The starting design is an antibody Fv set against a PIN domain-containing protein from Emticicia. Structures and outcomes here are all model predictions, and experiments could tell a different story.

Target: MKTYIVDANVLMSILISGKAVYRNLLKEYVFLSSDFAFIEIDKYQKVILQKAKLDNDSFKHFSYFVFSNVHFLPNYVIDENVKQKAIALVSDVDIKDVAYVALSMQLDITLLTRDQVLHDGLRKKGFRSIQMFDDFLRNA

Starting design: VH: QVQLQQPGAELVKPGASVKLSCKASGYTFTYSFMNWVKQRPGQGLEWIGNVFPLRGITNYNEKFKNKATLTVDTSSSTAYMQLSSLTSDDSAFYYCVRRYPGGKYYWGQGTLVTVSA VL: EIVMTQAAPSVPVTPGESVSISCRSSKSLVDEAGTSSLNWFLQRPGQSPQLLIYRVSNRASGVPDRFSGSGSETAFTLRTSRVEAEDVGVYYCMQRLEEPPTFGSGTKLELK

The two are predicted to dock like this:
Amino acid sequence: MKTYIVDANVLMSILISGKAVYRNLLKEYVFLSSDFAFIEIDKYQKVILQKAKLDNDSFKHFSYFVFSNVHFLPNYVIDENVKQKAIALVSDVDIKDVAYVALSMQLDITLLTRDQVLHDGLRKKGFRSIQMFDDFLRNA
Amino acid sequence: QVQLQQPGAELVKPGASVKLSCKASGYTFTYSFMNWVKQRPGQGLEWIGNVFPLRGITNYNEKFKNKATLTVDTSSSTAYMQLSSLTSDDSAFYYCVRRYPGGKYYWGQGTLVTVSA
Amino acid sequence: EIVMTQAAPSVPVTPGESVSISCRSSKSLVDEAGTSSLNWFLQRPGQSPQLLIYRVSNRASGVPDRFSGSGSETAFTLRTSRVEAEDVGVYYCMQRLEEPPTFGSGTKLELK
């Protein structure tokens, strides 16, 4: 699979690390996300800047590159019945993840996450379109 | 209900280009990937690429990256594939294909492209 | 890319017989979750392909229960019991583990 969905936590991890390997990954793969990720990243903007490994000028350039190479999709591309199935899956784990899980269901595209509890919990419930980001990186 | 309409045949000359159409109905065109598949007689099926119409996001099989160009016209709910620099190897059936959750695949009837002098 | 091999180009059959169609992949199709991304399609004469089986063993909607799939890692089998005239056509396996998704060369089921 060359197309993946990433959640806000994966995106924030990329931004904080600033590693050159991510420039290659963002050009080699097609990454989608929910436009809800903008709300989450904005909420943690100060934390991201505090933890960022790049200096301010390099971080601005890298952030522009990241946001220019990820496709953010609006919530309305997801059918209402799919949204309800996603809510049922994630309601006892973390409701913030519903946007990404629903998008993964709708498009039949694997969600990359750093949340081991979400990953394991959803797989136990039969949702298989989810993979740990670290596992993806080892095989990329 | 869900229908993907393709013209039945195209006859073209070597070296020319052809633009194949796939008109979608019965679902919201812009919210699904449209896939394209090549089938040469006796040589099976090959995935060419796909497009997400809402954003114009494309993915190509590397084998077809310099052969096929995938576009959409959202106002007419139509996906297009342009094949360039045609040779006899391009003579084939070409299908548009939509996937939907629950193991559902919707195929067009296919367009037979014949490249002949 | 992953090469999918269907060794038999055709299988002659008498109606009412059981048949098996084999498919091999050049690489394990097991993903990180321990599931294999292997689908089966049937293309009847003059028709577009239709999905029969997804993820090795799951029948698509409307597919008769005489169709079943099995296998793991690199070796996969489609079985159909009590073959009917409508089962005539070309059967393709397909992997969706990696892009590009790739198809086997096809196995034609023919009436004797």

Numbering runs sequentially along each chain. Antibody residues are marked heavy or light, and unmarked residues belong to the target.

Heavy F33 and heavy F52 cover a hydrophobic patch formed by L32, L73, L107 and I109. Beside it, heavy R99 and light R96 form salt bridges with D108, while heavy Y100 hydrogen bonds to D79. The light chain also reaches the target's N-terminus and the surface around R128 and D135.

## Mutant 1: heavy 31 and 102

Changing Y to H at heavy position 31 and G to E at heavy position 102 is computed to be favorable. In CDR-H1, the histidine rests against Y76 and V77, as the tyrosine did. In CDR-H3, the glutamate forms a salt bridge with K85, where glycine made no lasting contact. Either substitution could account for the gain, and both enter the current lead.

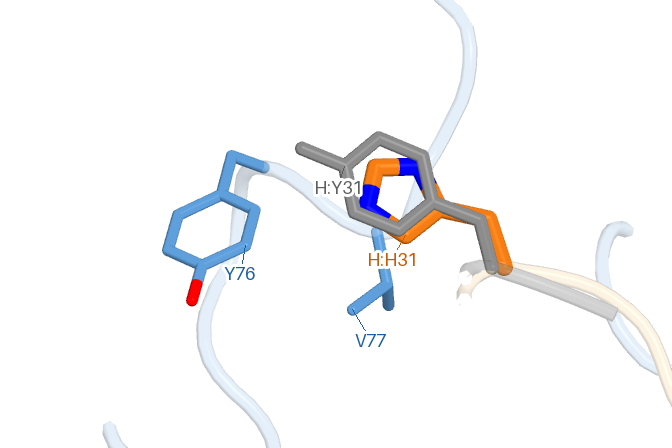
Heavy Y to H at position 31 beside Y76 and V77, with the old side chain gray, the new one orange and target residues blue. Throughout, dashed lines are the polar contacts of just the one model drawn; the text counts only contacts that most of the models share.

## Mutant 2: heavy 33 and 100

With F to L at heavy position 33 and Y to F at heavy position 100, the design ranks far lower. The model cannot place it reliably. Leucine offers less surface to L32, L107 and I109, and phenylalanine has no hydroxyl for D79, so either loss might matter.

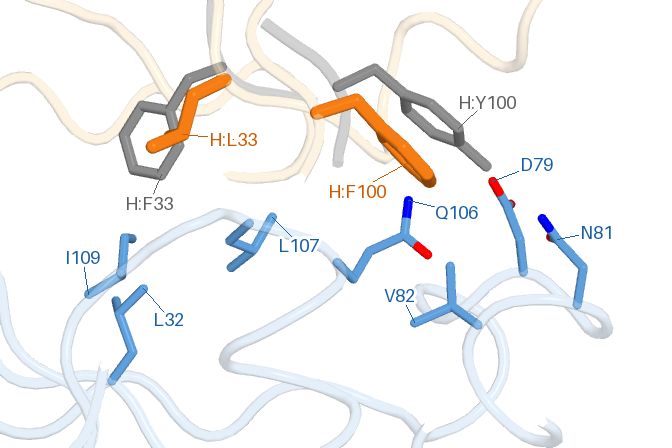
Heavy F to L at position 33 and Y to F at position 100, with L32, D79, L107 and I109.

## Mutant 3: heavy 33 and 54

Pairing F to H at heavy position 33 with L to V at heavy position 54 leaves the prediction about level. The histidine keeps L107 but loses L32 and I109, and the valine, in CDR-H2, trades P74 for V77. A new hydrogen bond from heavy H31 to D79 may compensate. The current lead stands.

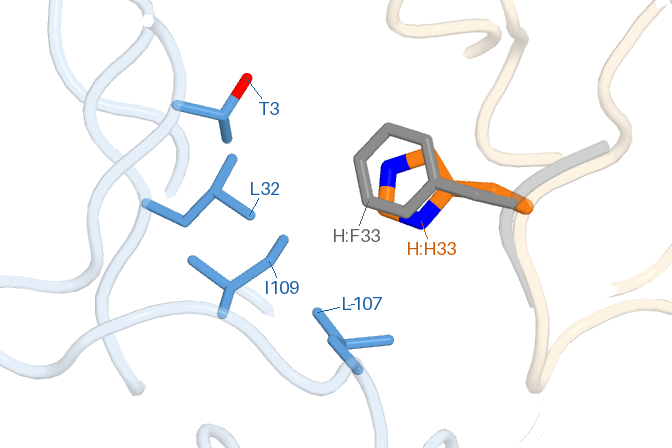
Heavy F to H at position 33, with T3, L32, L107 and I109.

## Mutant 4: heavy 33 and 100

A mutant carrying F to V at heavy position 33 and Y to N at heavy position 100 comes out behind in the prediction. Valine only grazes L107, and asparagine gives up D79 without finding another partner. Both side chains are probably too short.

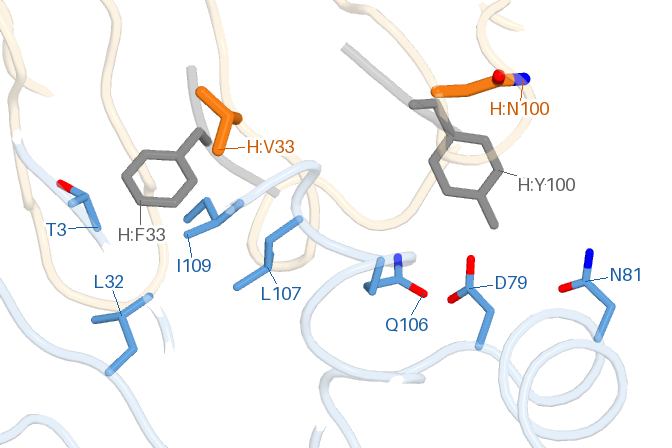
Heavy F to V at position 33 and Y to N at position 100, with L32, D79, L107 and I109.

## Mutant 5: heavy 33 and 102

Substituting F to I at heavy position 33 and E to L at heavy position 102 is predicted to diminish binding sharply. No dependable pose emerges. The aromatic ring is gone and leucine cannot pair with the charge of K85, but the two effects cannot be separated.

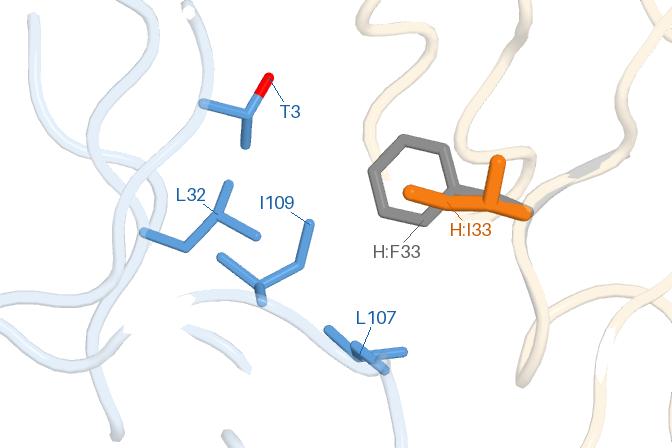
Heavy F to I at position 33, overlaid on the earlier pose near L32, L107 and I109.

## Mutant 6: heavy 101 and light 32

P to H at heavy position 101, together with E to S at light position 32, is predicted to boost binding. Proline lay against Q106, whereas histidine contacts K85 and M105 and makes a backbone-to-backbone hydrogen bond with M105. Proline lacks the amide hydrogen to donate such a bond.

In CDR-L1, the glutamate had hydrogen bonds to H119 and Q131 and a salt bridge with R123, but sat close to the negative D135. Serine gives up those bonds and rests against D135, presumably easing repulsion. Both substitutions join the current lead, their separate contributions unknown.

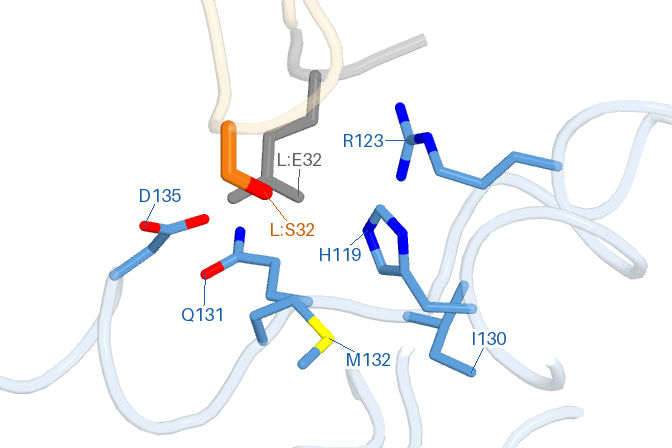
Light E to S at position 32, with H119, R123, Q131 and D135.

## Mutant 7: heavy 32 and 33

After S to V at heavy position 32 and F to D at heavy position 33, the design is much less likely to bind, by the model. Its placement is uncertain. The serine only brushed Q106 and L107, so the likelier cause is putting a charge against hydrophobic L32 and I109.

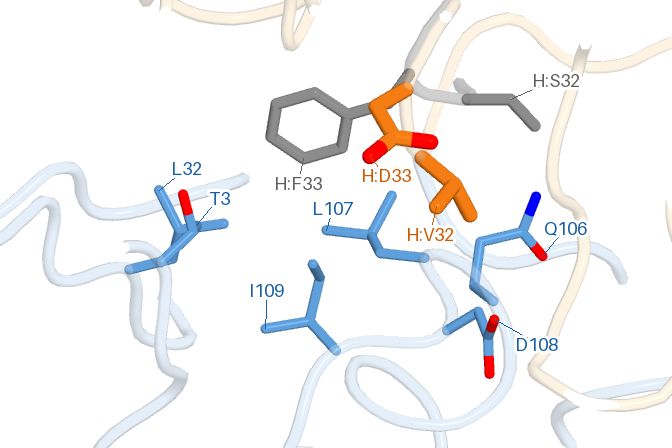
Heavy S to V at position 32 and F to D at position 33, overlaid on the earlier pose near L32, Q106, L107 and I109.

## Mutant 8: light 35

On its own, T to D at light position 35 comes out ahead in the prediction. Threonine hardly reached R123 and R128, while aspartate forms salt bridges with both. The gain probably comes from giving these positive side chains a negative partner, and the substitution is carried forward.

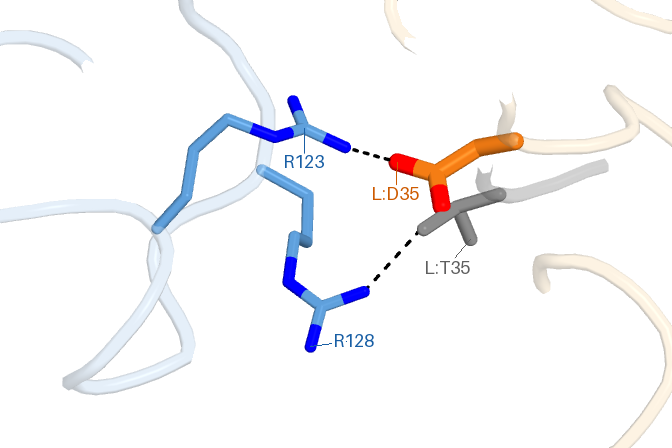
Light T to D at position 35, with R123 and R128.

## Mutant 9: heavy 30 and light 99

T to S at heavy position 30 and E to D at light position 99 make little computed difference. Heavy position 30 loses only a glancing contact with V77. In CDR-L3, the aspartate keeps the glutamate's charge and its contact with K2, and also touches M1. Neither is kept.

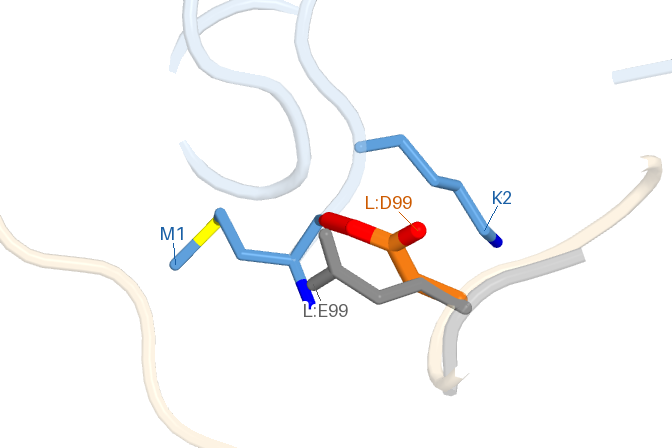
Light E to D at position 99, with M1 and K2.

## Mutant 10: heavy 33 and light 32

Combining F to I at heavy position 33 with S to A at light position 32 ranks about even with the current lead, which stays. Isoleucine holds I109 but loses L32. Alanine cannot make serine's hydrogen bond to Q131, yet still fits against Q131 and D135. Neither the ring nor the hydroxyl appears essential here.

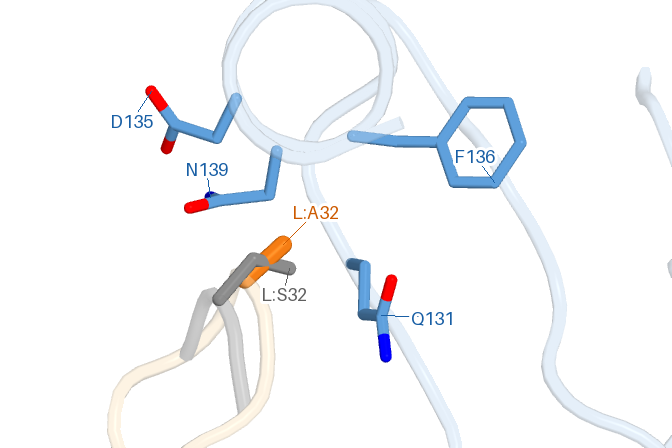
Light S to A at position 32, with Q131 and D135.

## Mutant 11: heavy 59 and light 32

N to F at heavy position 59 plus S to H at light position 32 is computed to be strongly unfavorable. The model finds no convincing pose. The asparagine only skimmed K2, T3 and V30, and the serine sat against Q131 and D135. A bulky ring may crowd either site.

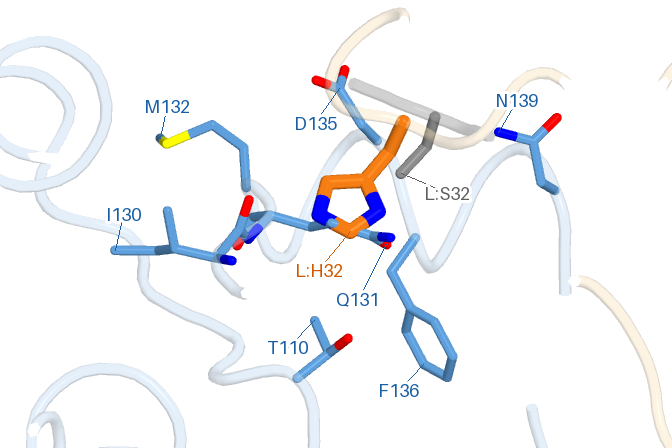
Light S to H at position 32, overlaid on the earlier pose near Q131 and D135.

## Mutant 12: heavy 100

The single substitution Y to S at heavy position 100 falls far behind in the prediction. Tyrosine hydrogen bonded to D79 and lay against V82, while serine reaches neither. Heavy F33 also loses L32, and heavy H101 loses K85. A hydroxyl apparently needs the ring's length and bulk to be useful here.

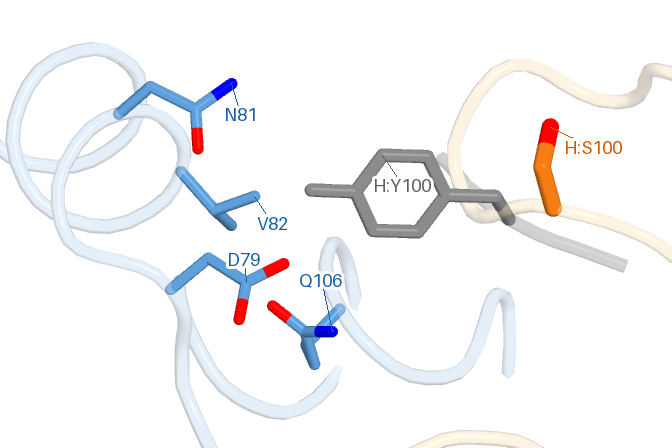
Heavy Y to S at position 100, with D79, N81, V82 and Q106.

## Mutant 13: heavy 54 and light 97

With L to V at heavy position 54 and L to I at light position 97, the mutant ranks lower. Valine keeps P74 and adds V77, but light position 97 loses its backbone hydrogen bond with M1. Isoleucine branches next to the backbone and may disturb that pairing, though the valine could share responsibility.

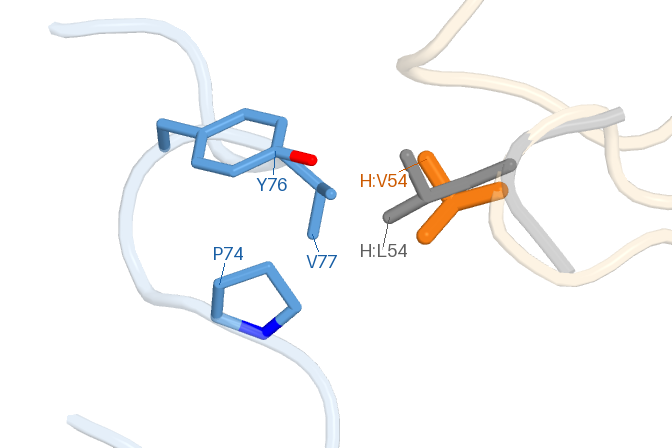
Heavy L to V at position 54, with P74, Y76 and V77.

## Mutant 14: heavy 33 and 54

Together, F to I at heavy position 33 and L to V at heavy position 54 are predicted to diminish binding greatly. Isoleucine loses L32, and valine moves from P74 to V77. Heavy R55 also leaves L73, and heavy H101 leaves V82. Each substitution has appeared in a neutral pair, so shrinking both may be too much, but the contacts do not fully explain so large a drop.

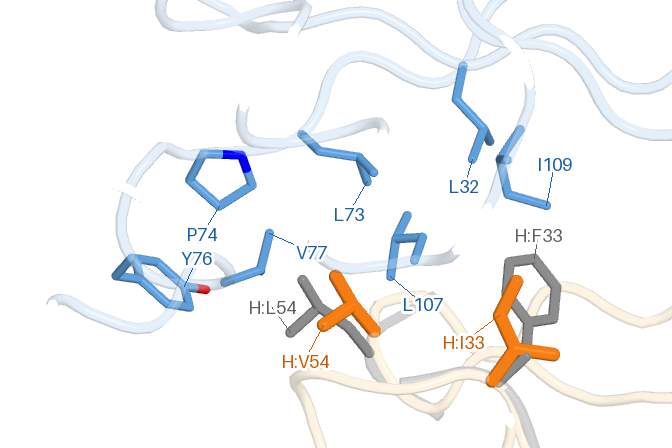
Heavy F to I at position 33 and L to V at position 54, with L32, P74, V77 and I109.

## Mutant 15: heavy 31

Reverting H to Y at heavy position 31 makes the design far less likely to bind, by the model. Tyrosine still touches Y76 and V77, but the hydrogen bonds this position had acquired with the V77 backbone and Q106 disappear. Contacts with P74 and V82 go too. Histidine matters in this background, probably because its compact, polar ring allows a closer fit.

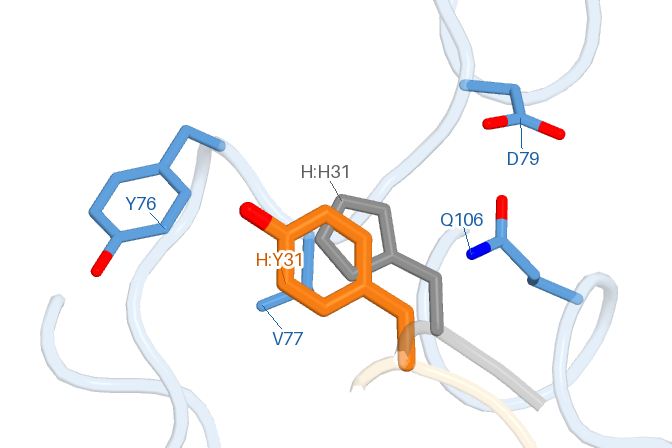
Heavy H to Y at position 31, with Y76, V77, D79 and Q106.

## What the target wants

The best design is mutant 8, which ranks far higher than the start and has a confidently predicted interface. It carries heavy H31, H101 and E102 with light S32 and D35.

Final design: VH: QVQLQQPGAELVKPGASVKLSCKASGYTFTHSFMNWVKQRPGQGLEWIGNVFPLRGITNYNEKFKNKATLTVDTSSSTAYMQLSSLTSDDSAFYYCVRRYHEGKYYWGQGTLVTVSA VL: EIVMTQAAPSVPVTPGESVSISCRSSKSLVDSAGDSSLNWFLQRPGQSPQLLIYRVSNRASGVPDRFSGSGSETAFTLRTSRVEAEDVGVYYCMQRLEEPPTFGSGTKLELK

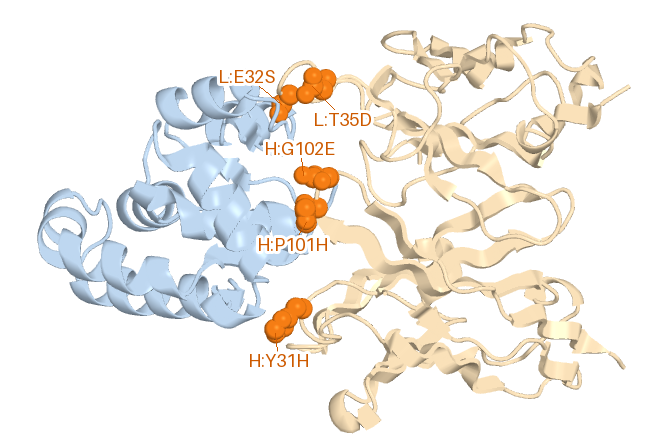
The final complex, with the target pale blue, the binder pale orange and side chains that differ from the start as orange spheres.

The predictions favor a hydrophobic center, with heavy F33 on L32 and I109, heavy F52 on L73 and L107, and heavy L54 on P74. Heavy position 33 sometimes tolerates a substitute, but no mutant that changes it comes out ahead. The clearest preferences come from single substitutions: histidine at heavy 31, tyrosine at heavy 100 to reach D79 and V82, and an acid at light 35 for R123 and R128.

Paired substitutions give softer support for histidine at heavy 101, glutamate at heavy 102 facing K85, and a small neutral residue at light 32 beside D135. Heavy R99 and light R96 pair with D108 in both the starting and final designs, although neither is varied.

The predictions argue against putting charge on the hydrophobic patch, shortening heavy Y100, or shrinking heavy positions 33 and 54 to isoleucine and valine together. More tentatively, they discourage added bulk at heavy 59 or light 32, and disturbing the backbone bond between light L97 and M1.